# Recognizing a mixed surface on YgiN

A surface of oily side chains interspersed with charges poses a double problem. A binder must shield the nonpolar atoms from water without stripping polar groups of their partners. The site on the quinol monooxygenase YgiN from Pseudoduganella was such a surface, with leucines and methionines lying among lysines and glutamates.

Target sequence: MIAISARITLAPEFTAAFGQAAAAIIAPTREESGCNYYVFGRDIEDANVILISEEWASEEALLDHLKSAHITDFLKKTQAMKMLGLEVKKYRVSSVGGMDS

Starting binder, a helical miniprotein of 76 residues: SIEELFALVEEAKEEFAEKYKESGGDEYSAETILQEVLDKYAKKMEEVAEDDGLDDYMVLFFKAFLAQMLKMAAQQ

Predicted complex (target, then binder):
Amino acid sequence: MIAISARITLAPEFTAAFGQAAAAIIAPTREESGCNYYVFGRDIEDANVILISEEWASEEALLDHLKSAHITDFLKKTQAMKMLGLEVKKYRVSSVGGMDS
Amino acid sequence: SIEELFALVEEAKEEFAEKYKESGGDEYSAETILQEVLDKYAKKMEEVAEDDGLDDYMVLFFKAFLAQMLKMAAQQ
């Protein structure tokens, strides 16, 4: 089980265009066989900050995602956009469960 | 270009596979070869991104992508 936590700070002029490009990859990503969870959220305290939460069944599932056509398209659409900050953490987890587990 | 960065990942994967085969597939050698290939191709990716004026996040993405690919190859 792989969990990804990302925090992206965008230059304000790119926030809307980034959101449009990101919206295009949500459904295709959720359709990937190894995708357990995939969410983009806006930071409540800063409209230029996007928070991303992902959960992948395996290391192989994550690799398949990184190689996907929809991610390639996303990179092409966003390559000229200025990011003011990018923090990404990868967690290898032994198990995932509810608060009662 | 993005295409050049993808081509570098494929080159690195091929170089890793070739060096790993030449080493006899030893797990210790795999970790050493992985680090050597990562370092070499991370530099090439930085050069491509600088020449093309790509944002630093592109380099971060492709370095992470390469690391993930080589790690999976080494764990076979």
């Amino acid at each position: 089980m792989i969990a990804i936590s990302a925090r992206i700070t965008l230059a304000p002029e790119f926030t809307a265009a980034f959101g449009q490009a990101a919206a295009a990859i949500i459904a295709p990503t959720r359709e990937e066989s190894g995708c357990n969870y995939y969410v983009f959220g806006r930071d409540i305290e800063d409209a230029n900050v996007i928070l991303i939460s992902e959960e992948w069944a395996s290391e192989e599932a994550l690799l398949d995602h990184l190689k996907s056509a929809h991610i390639t398209d996303f990179l092409k659409k966003t390559q000229a956009m200025k990011m003011l900050g990018l923090e990404v953490k990868k967690y290898r987890v032994s198990s995932v469960g509810g608060m009662d587990s | 270009s993005i295409e050049e960065l993808f081509a570098l990942v494929e080159e690195a994967k091929e170089e890793f596979a070739e060096k790993y085969k030449e080493s006899g597939g030893d797990e210790y050698s795999a970790e050493t070869i992985l680090q050597e290939v990562l370092d070499k191709y991370a530099k090439k990716m930085e050069e491509v991104a600088e020449d093309d004026g790509l944002d630093d996040y592109m380099v971060l993405f492709f370095k992470a992508f390469l690391a993930q690919m080589l790690k999976m190859a080494a764990q076979q």

All structures and binding effects described here were computed, not measured. Each design was compared with the parent sequence, the best one up to that point.

## Y57N+M58F

In the binder's third helix, Y57 lay against target L75, M83 and L86 and hydrogen-bonded to T78. Its neighbor M58 touched target L75 and Q79. The design was predicted to bind far more weakly and was discarded. No reliable complex emerged, so neither mutation could be blamed individually.

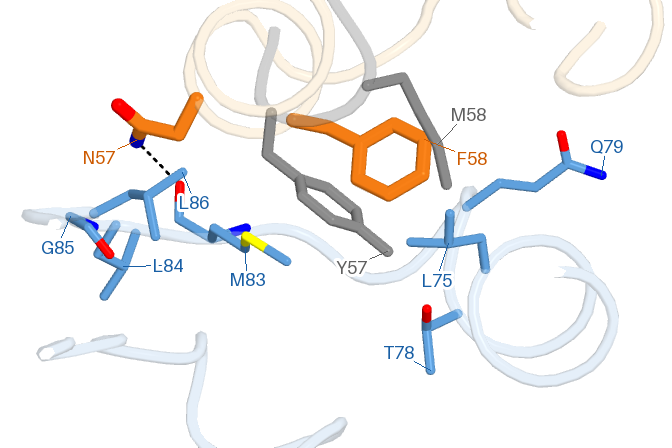
Y57N+M58F near target L75, Q79, M83 and L86, with old side chains gray, new ones orange and target residues blue. These views use one predicted model apiece and draw its polar contacts as dashes; only those that persist from model to model count as bonds in the text.

## Y57N+F61I

Y57N was next paired with a mutation of binder F61, which contacted target L66, I71 and L75 one helical turn from Y57. Predicted binding weakened sharply, and the parent stayed. The binder's placement was again uncertain, but removing two aromatic rings plausibly left too little nonpolar surface.

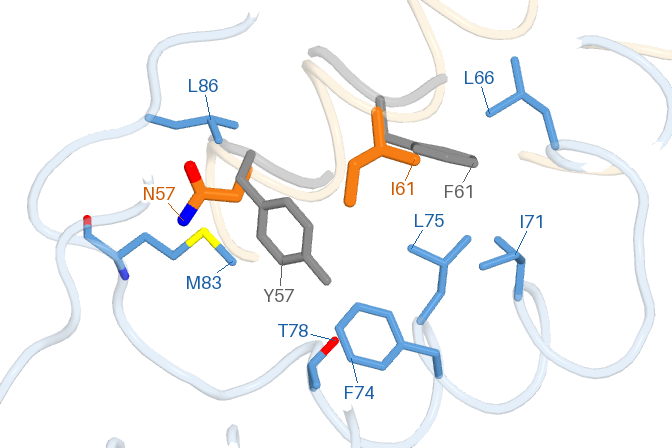
Y57N+F61I laid onto the parent's pose, near target L66, I71, L75 and M83.

## S1A+F6Y

Binder S1, at the chain's beginning, had no consistent contact, while F6 in the first helix rested on target T72. This design was predicted to bind more tightly and became the parent sequence.

Y6 kept the packing and added a hydrogen bond to target T72, whereas A1 only grazed target Q79. Binder I2 also reached target L75, and binder L54 left target Q79. A hydroxyl meeting a threonine was an attractive explanation, although the mutations were not separated.

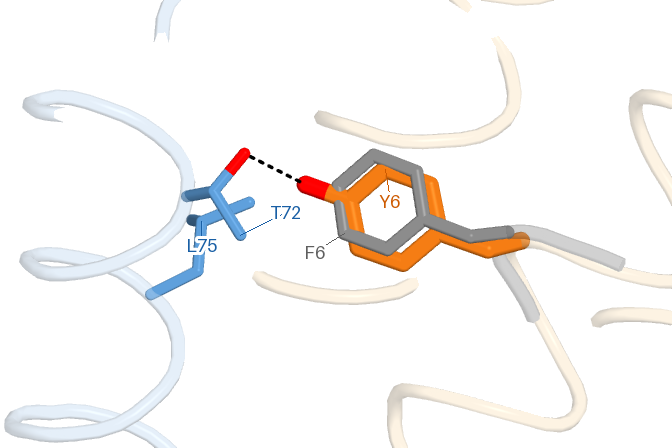
F6Y beside target T72 and L75.

## Y57N+A74V

In this parent, binder Y57 touched target F74, L75, M83 and L86. Binder A74, near the end of the third helix, had no regular partner. The pair was predicted to weaken binding greatly and was dropped. The model gave no dependable arrangement from which to read contacts.

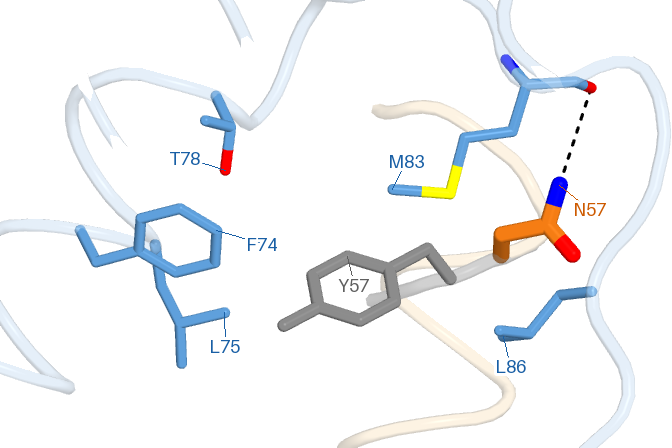
Y57N near target F74, L75, M83 and L86.

## Y57N

Here the binder's tyrosine was replaced alone, with the same starting contacts to target F74, L75, M83 and L86. The design was predicted to bind much more weakly, leaving the parent unchanged.

N57 still touched target M83 and L86 but no longer reached F74 or L75. A short, polar amide probably could not cover this hydrophobic patch as a ring did. That loss may also have accounted for the earlier Y57N results.

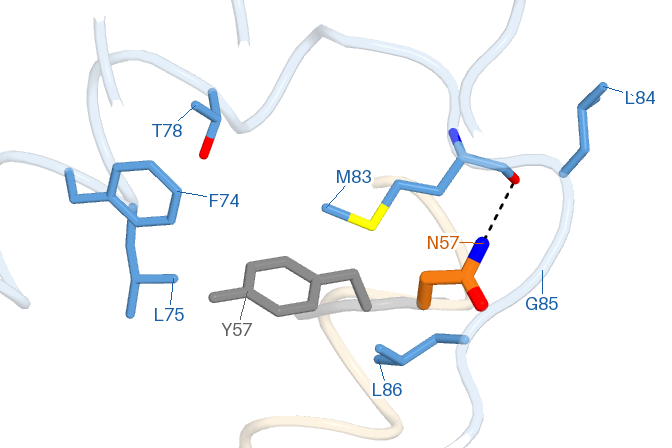
Y57N alone, among target F74, L75, M83 and L86.

## M69L+M72Y

Late in the third helix, binder M69 contacted target L63 and K67, and binder M72 contacted target E59, E60 and L63. Together the mutations were predicted to strengthen binding, and both were carried forward.

L69 retained target L63, and Y72 lay against target E59 and L63. Elsewhere, binder Y6 gained a hydrogen bond to the backbone of target L66, and binder E3 formed a salt bridge with target K76. Replacing flexible methionines may have lowered the cost of ordering side chains, and tyrosine plausibly suited a boundary between leucine and glutamates.

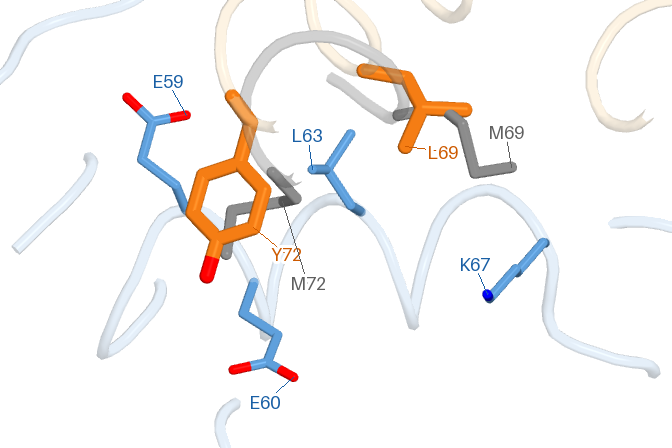
M69L+M72Y near target E59, E60, L63 and K67.

## M58F+L60R

Binder M58 touched target L75 and Q79, while nearby L60 had no persistent contact in this parent. Tighter binding was predicted, making this the new parent sequence.

F58 extended its packing to target T78. R60 lay along target L86, in a strand, and hydrogen-bonded to its backbone. Arginine likely fitted because it combines a long nonpolar stem with a hydrogen-donating tip. Either mutation could have supplied the gain, but M58F was evidently tolerable with Y57 present.

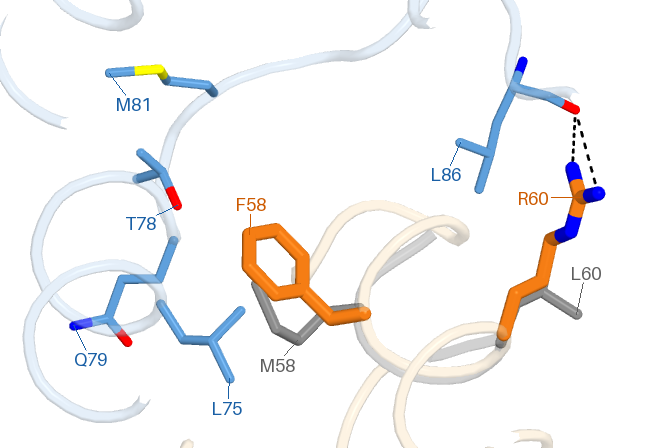
M58F+L60R near target L75, T78, Q79 and L86.

## Y6F+F61I

Binder Y6 now hydrogen-bonded to target T72 and the L66 backbone, and touched K67, T72 and L75. Binder F61 contacted target L66 and L75. The design was predicted to bind far more weakly and was not kept. Its position on the target was unresolved, so the missing hydroxyl and the missing ring both remained suspects.

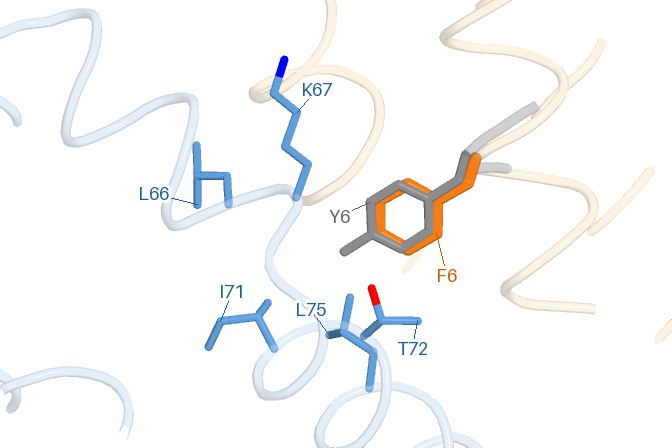
Y6F near target L66, K67, T72 and L75.

## I2V+R60K

Binder I2, in the first helix, contacted target L75, K76 and Q79, and binder R60 held the target's strand at L86. These conservative mutations were predicted to weaken binding substantially, so the parent stood.

V2 kept the same neighbors, but K60 made no lasting contact, and binder Y6 lost its hydrogen bond to target T72. Lysine preserved the charge without arginine's reach or flat guanidinium group, which may have mattered. A contribution from valine could not be excluded.

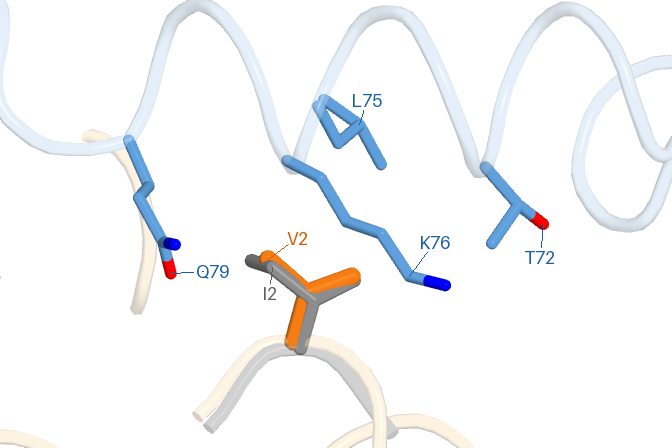
I2V near target L75, K76 and Q79.

## I2V+F65M

The same shortening of binder I2, beside target L75, K76 and Q79, accompanied a mutation of binder F65, which spanned target L63, L66 and K67. Much weaker binding was predicted, and the design was set aside.

V2 again retained its partners, while M65 touched only target L66. Methionine probably covered the helix surface less fully than phenylalanine. However, I2V was common to both weakened designs and could have carried a cost that its contacts did not reveal.

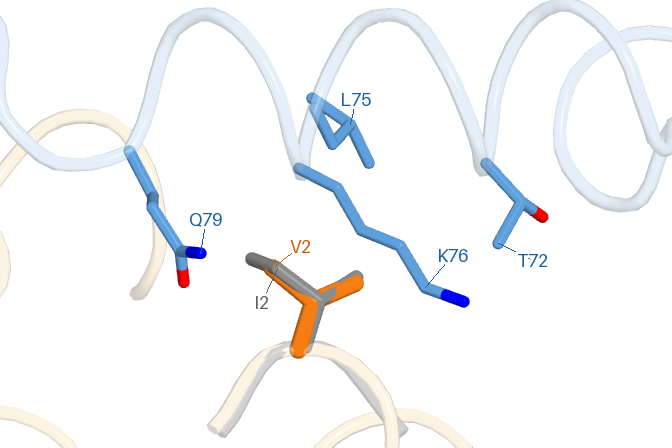
I2V beside target T72, L75, K76 and Q79.

## F58Y+F61I

Binder F58 sat against target L75, T78 and Q79, and binder F61 against target L66 and L75. The combination was predicted to weaken binding severely and was rejected.

Y58 made hydrogen bonds to target T78 and to the backbone of T78 and Q79. I61, however, merely brushed target L66, and binder Q68 lost target K90. The new polar bonds apparently failed to offset the lost packing, though they may have carried their own cost in displaced water.

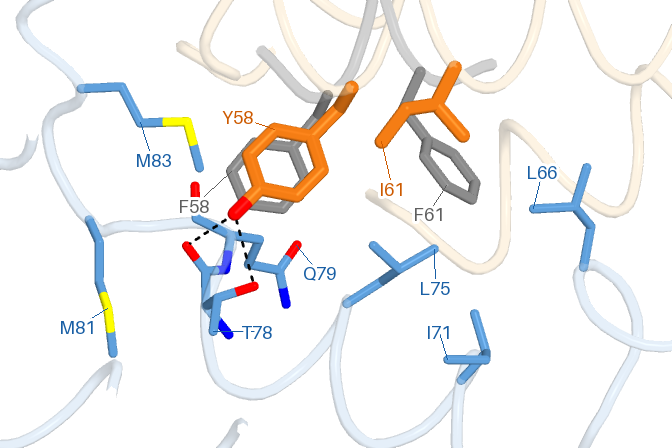
F58Y+F61I near target L66, L75, T78 and Q79.

## E3Q+D55L

Binder E3, in the first helix, formed a salt bridge with target K76. Binder D55, in the loop before the third helix, touched target K82 and M83 and hydrogen-bonded to the M83 backbone. The design was predicted to bind far more weakly and went no further. No trustworthy complex was obtained, but removing two negative charges near target lysines was a plausible cause.

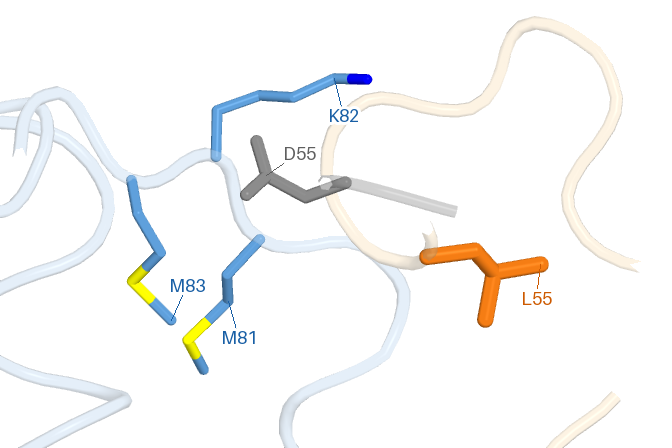
D55L laid onto the parent's pose, near target M81, K82 and M83.

## Y57A+F65V

Binder Y57 contacted target M83 and L86, and binder F65 contacted target L63, L66 and K67. Predicted binding fell steeply, and the parent was retained. The binder found no well-defined position. Both replacements were nonpolar but small, suggesting that hydrophobicity without bulk was insufficient in at least one place.

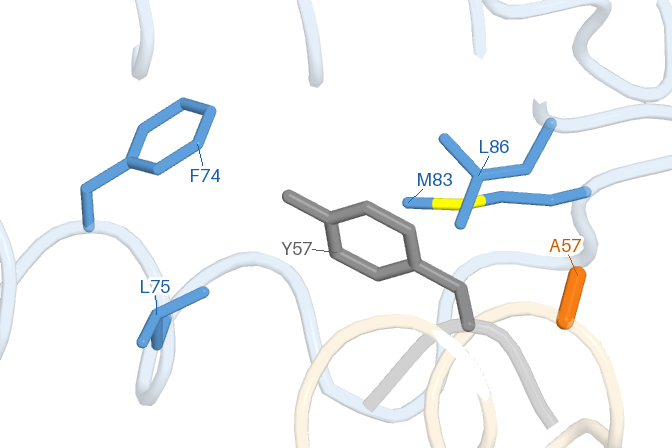
Y57A near target F74, L75, M83 and L86.

## Q68L

Binder Q68, in the third helix, touched target K90 and hydrogen-bonded to it. This single mutation was predicted to strengthen binding, and the design became the parent sequence.

L68 kept the contact with target K90 while giving up the hydrogen bond. An exposed hydrogen bond competes with water and may be worth little. Leucine could instead rest on the lysine's hydrocarbon stem, and it also favors helices. The contacts alone did not establish the cause.

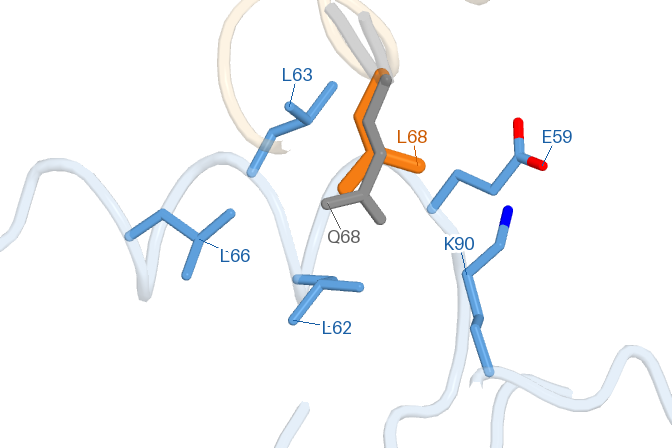
Q68L near target E59, L63, L66 and K90.

## K21R+F61I

Binder K21, in the first helix, had no stable target contact, while binder F61 met target L66, I71 and L75. The design was predicted to bind more weakly and was not adopted.

R21 also stayed clear of the target, and I61 only skimmed target L75. F61I was therefore the likelier cause, its branched side chain apparently too short to bridge the patch.

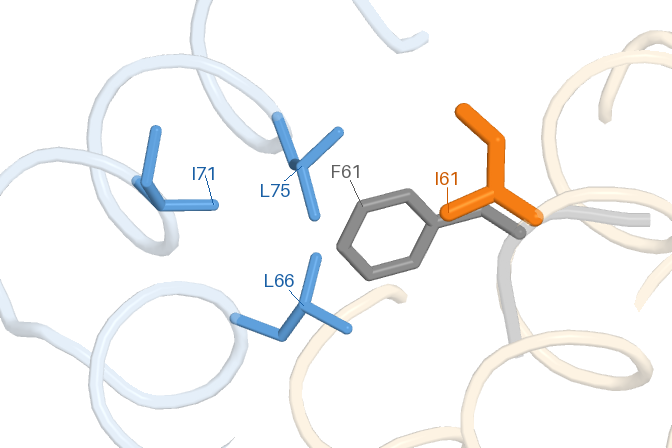
F61I near target L66, I71 and L75.

## Y57N+F61I

This pair was now applied to the current parent, where binder Y57 touched target M83 and L86, and binder F61 touched target L66, I71 and L75. It was predicted to weaken binding greatly and was discarded.

N57 kept both neighbors and hydrogen-bonded to the target M83 backbone, but I61 exchanged all of F61's partners for target L86. Gains elsewhere evidently had not made the two rings jointly dispensable.

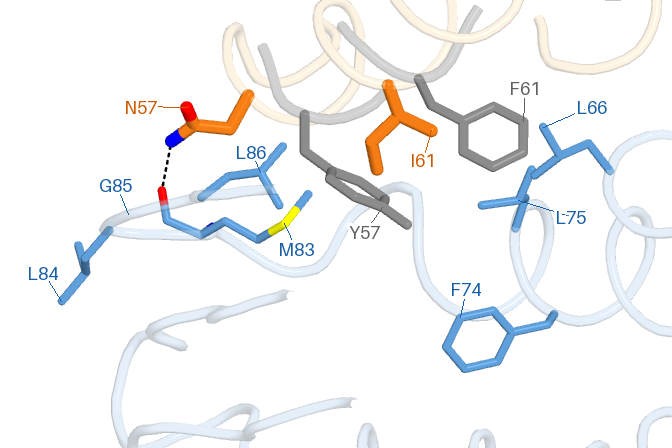
Y57N+F61I among target L66, L75, M83 and L86.

## The resulting binder

The best design combined S1A+F6Y+M58F+L60R+Q68L+M69L+M72Y. It was predicted to bind far more tightly than the starting binder, with a confidently modelled interface.

Final sequence: AIEELYALVEEAKEEFAEKYKESGGDEYSAETILQEVLDKYAKKMEEVAEDDGLDDYFVRFFKAFLALLLKYAAQQ

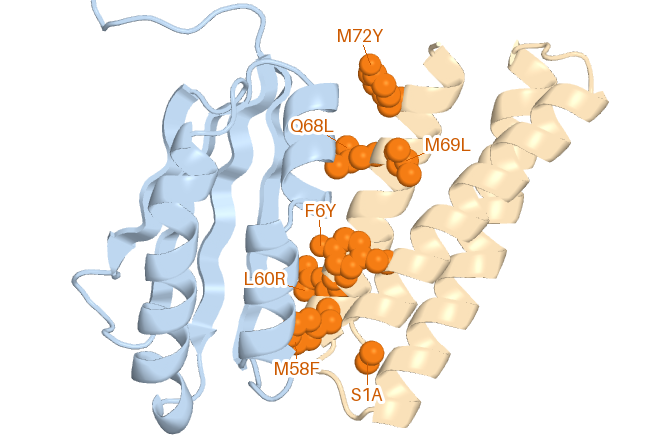
The final complex, with the target pale blue, the binder pale orange and side chains differing from the start as orange spheres.

## What the predictions favored

The predictions favored broad aromatic side chains along the binder's third helix. Y57 covered target M83 and L86, while F58, F61 and F65 covered the stretch from target L63 to Q79. Binder F62 and I2 also met target L75. Toward the helix's end, nonpolar L68 suited target K90, and L69 with Y72 covered target L63, the tyrosine also hydrogen-bonding to target E60.

Around this core, the favored designs had specific polar partners: binder Y6 for target T72 and the L66 backbone, R60 for the target L86 backbone, and acidic E3 and D55 near target K76 and K82.

The clearest mutation to avoid was Y57N. On evidence from paired mutations, the predictions also disfavored shrinking binder I2, F61 or F65, substituting lysine for R60, and removing the Y6 hydroxyl or both acids. Extra hydrogen bonds did not rescue designs that had lost aromatic packing.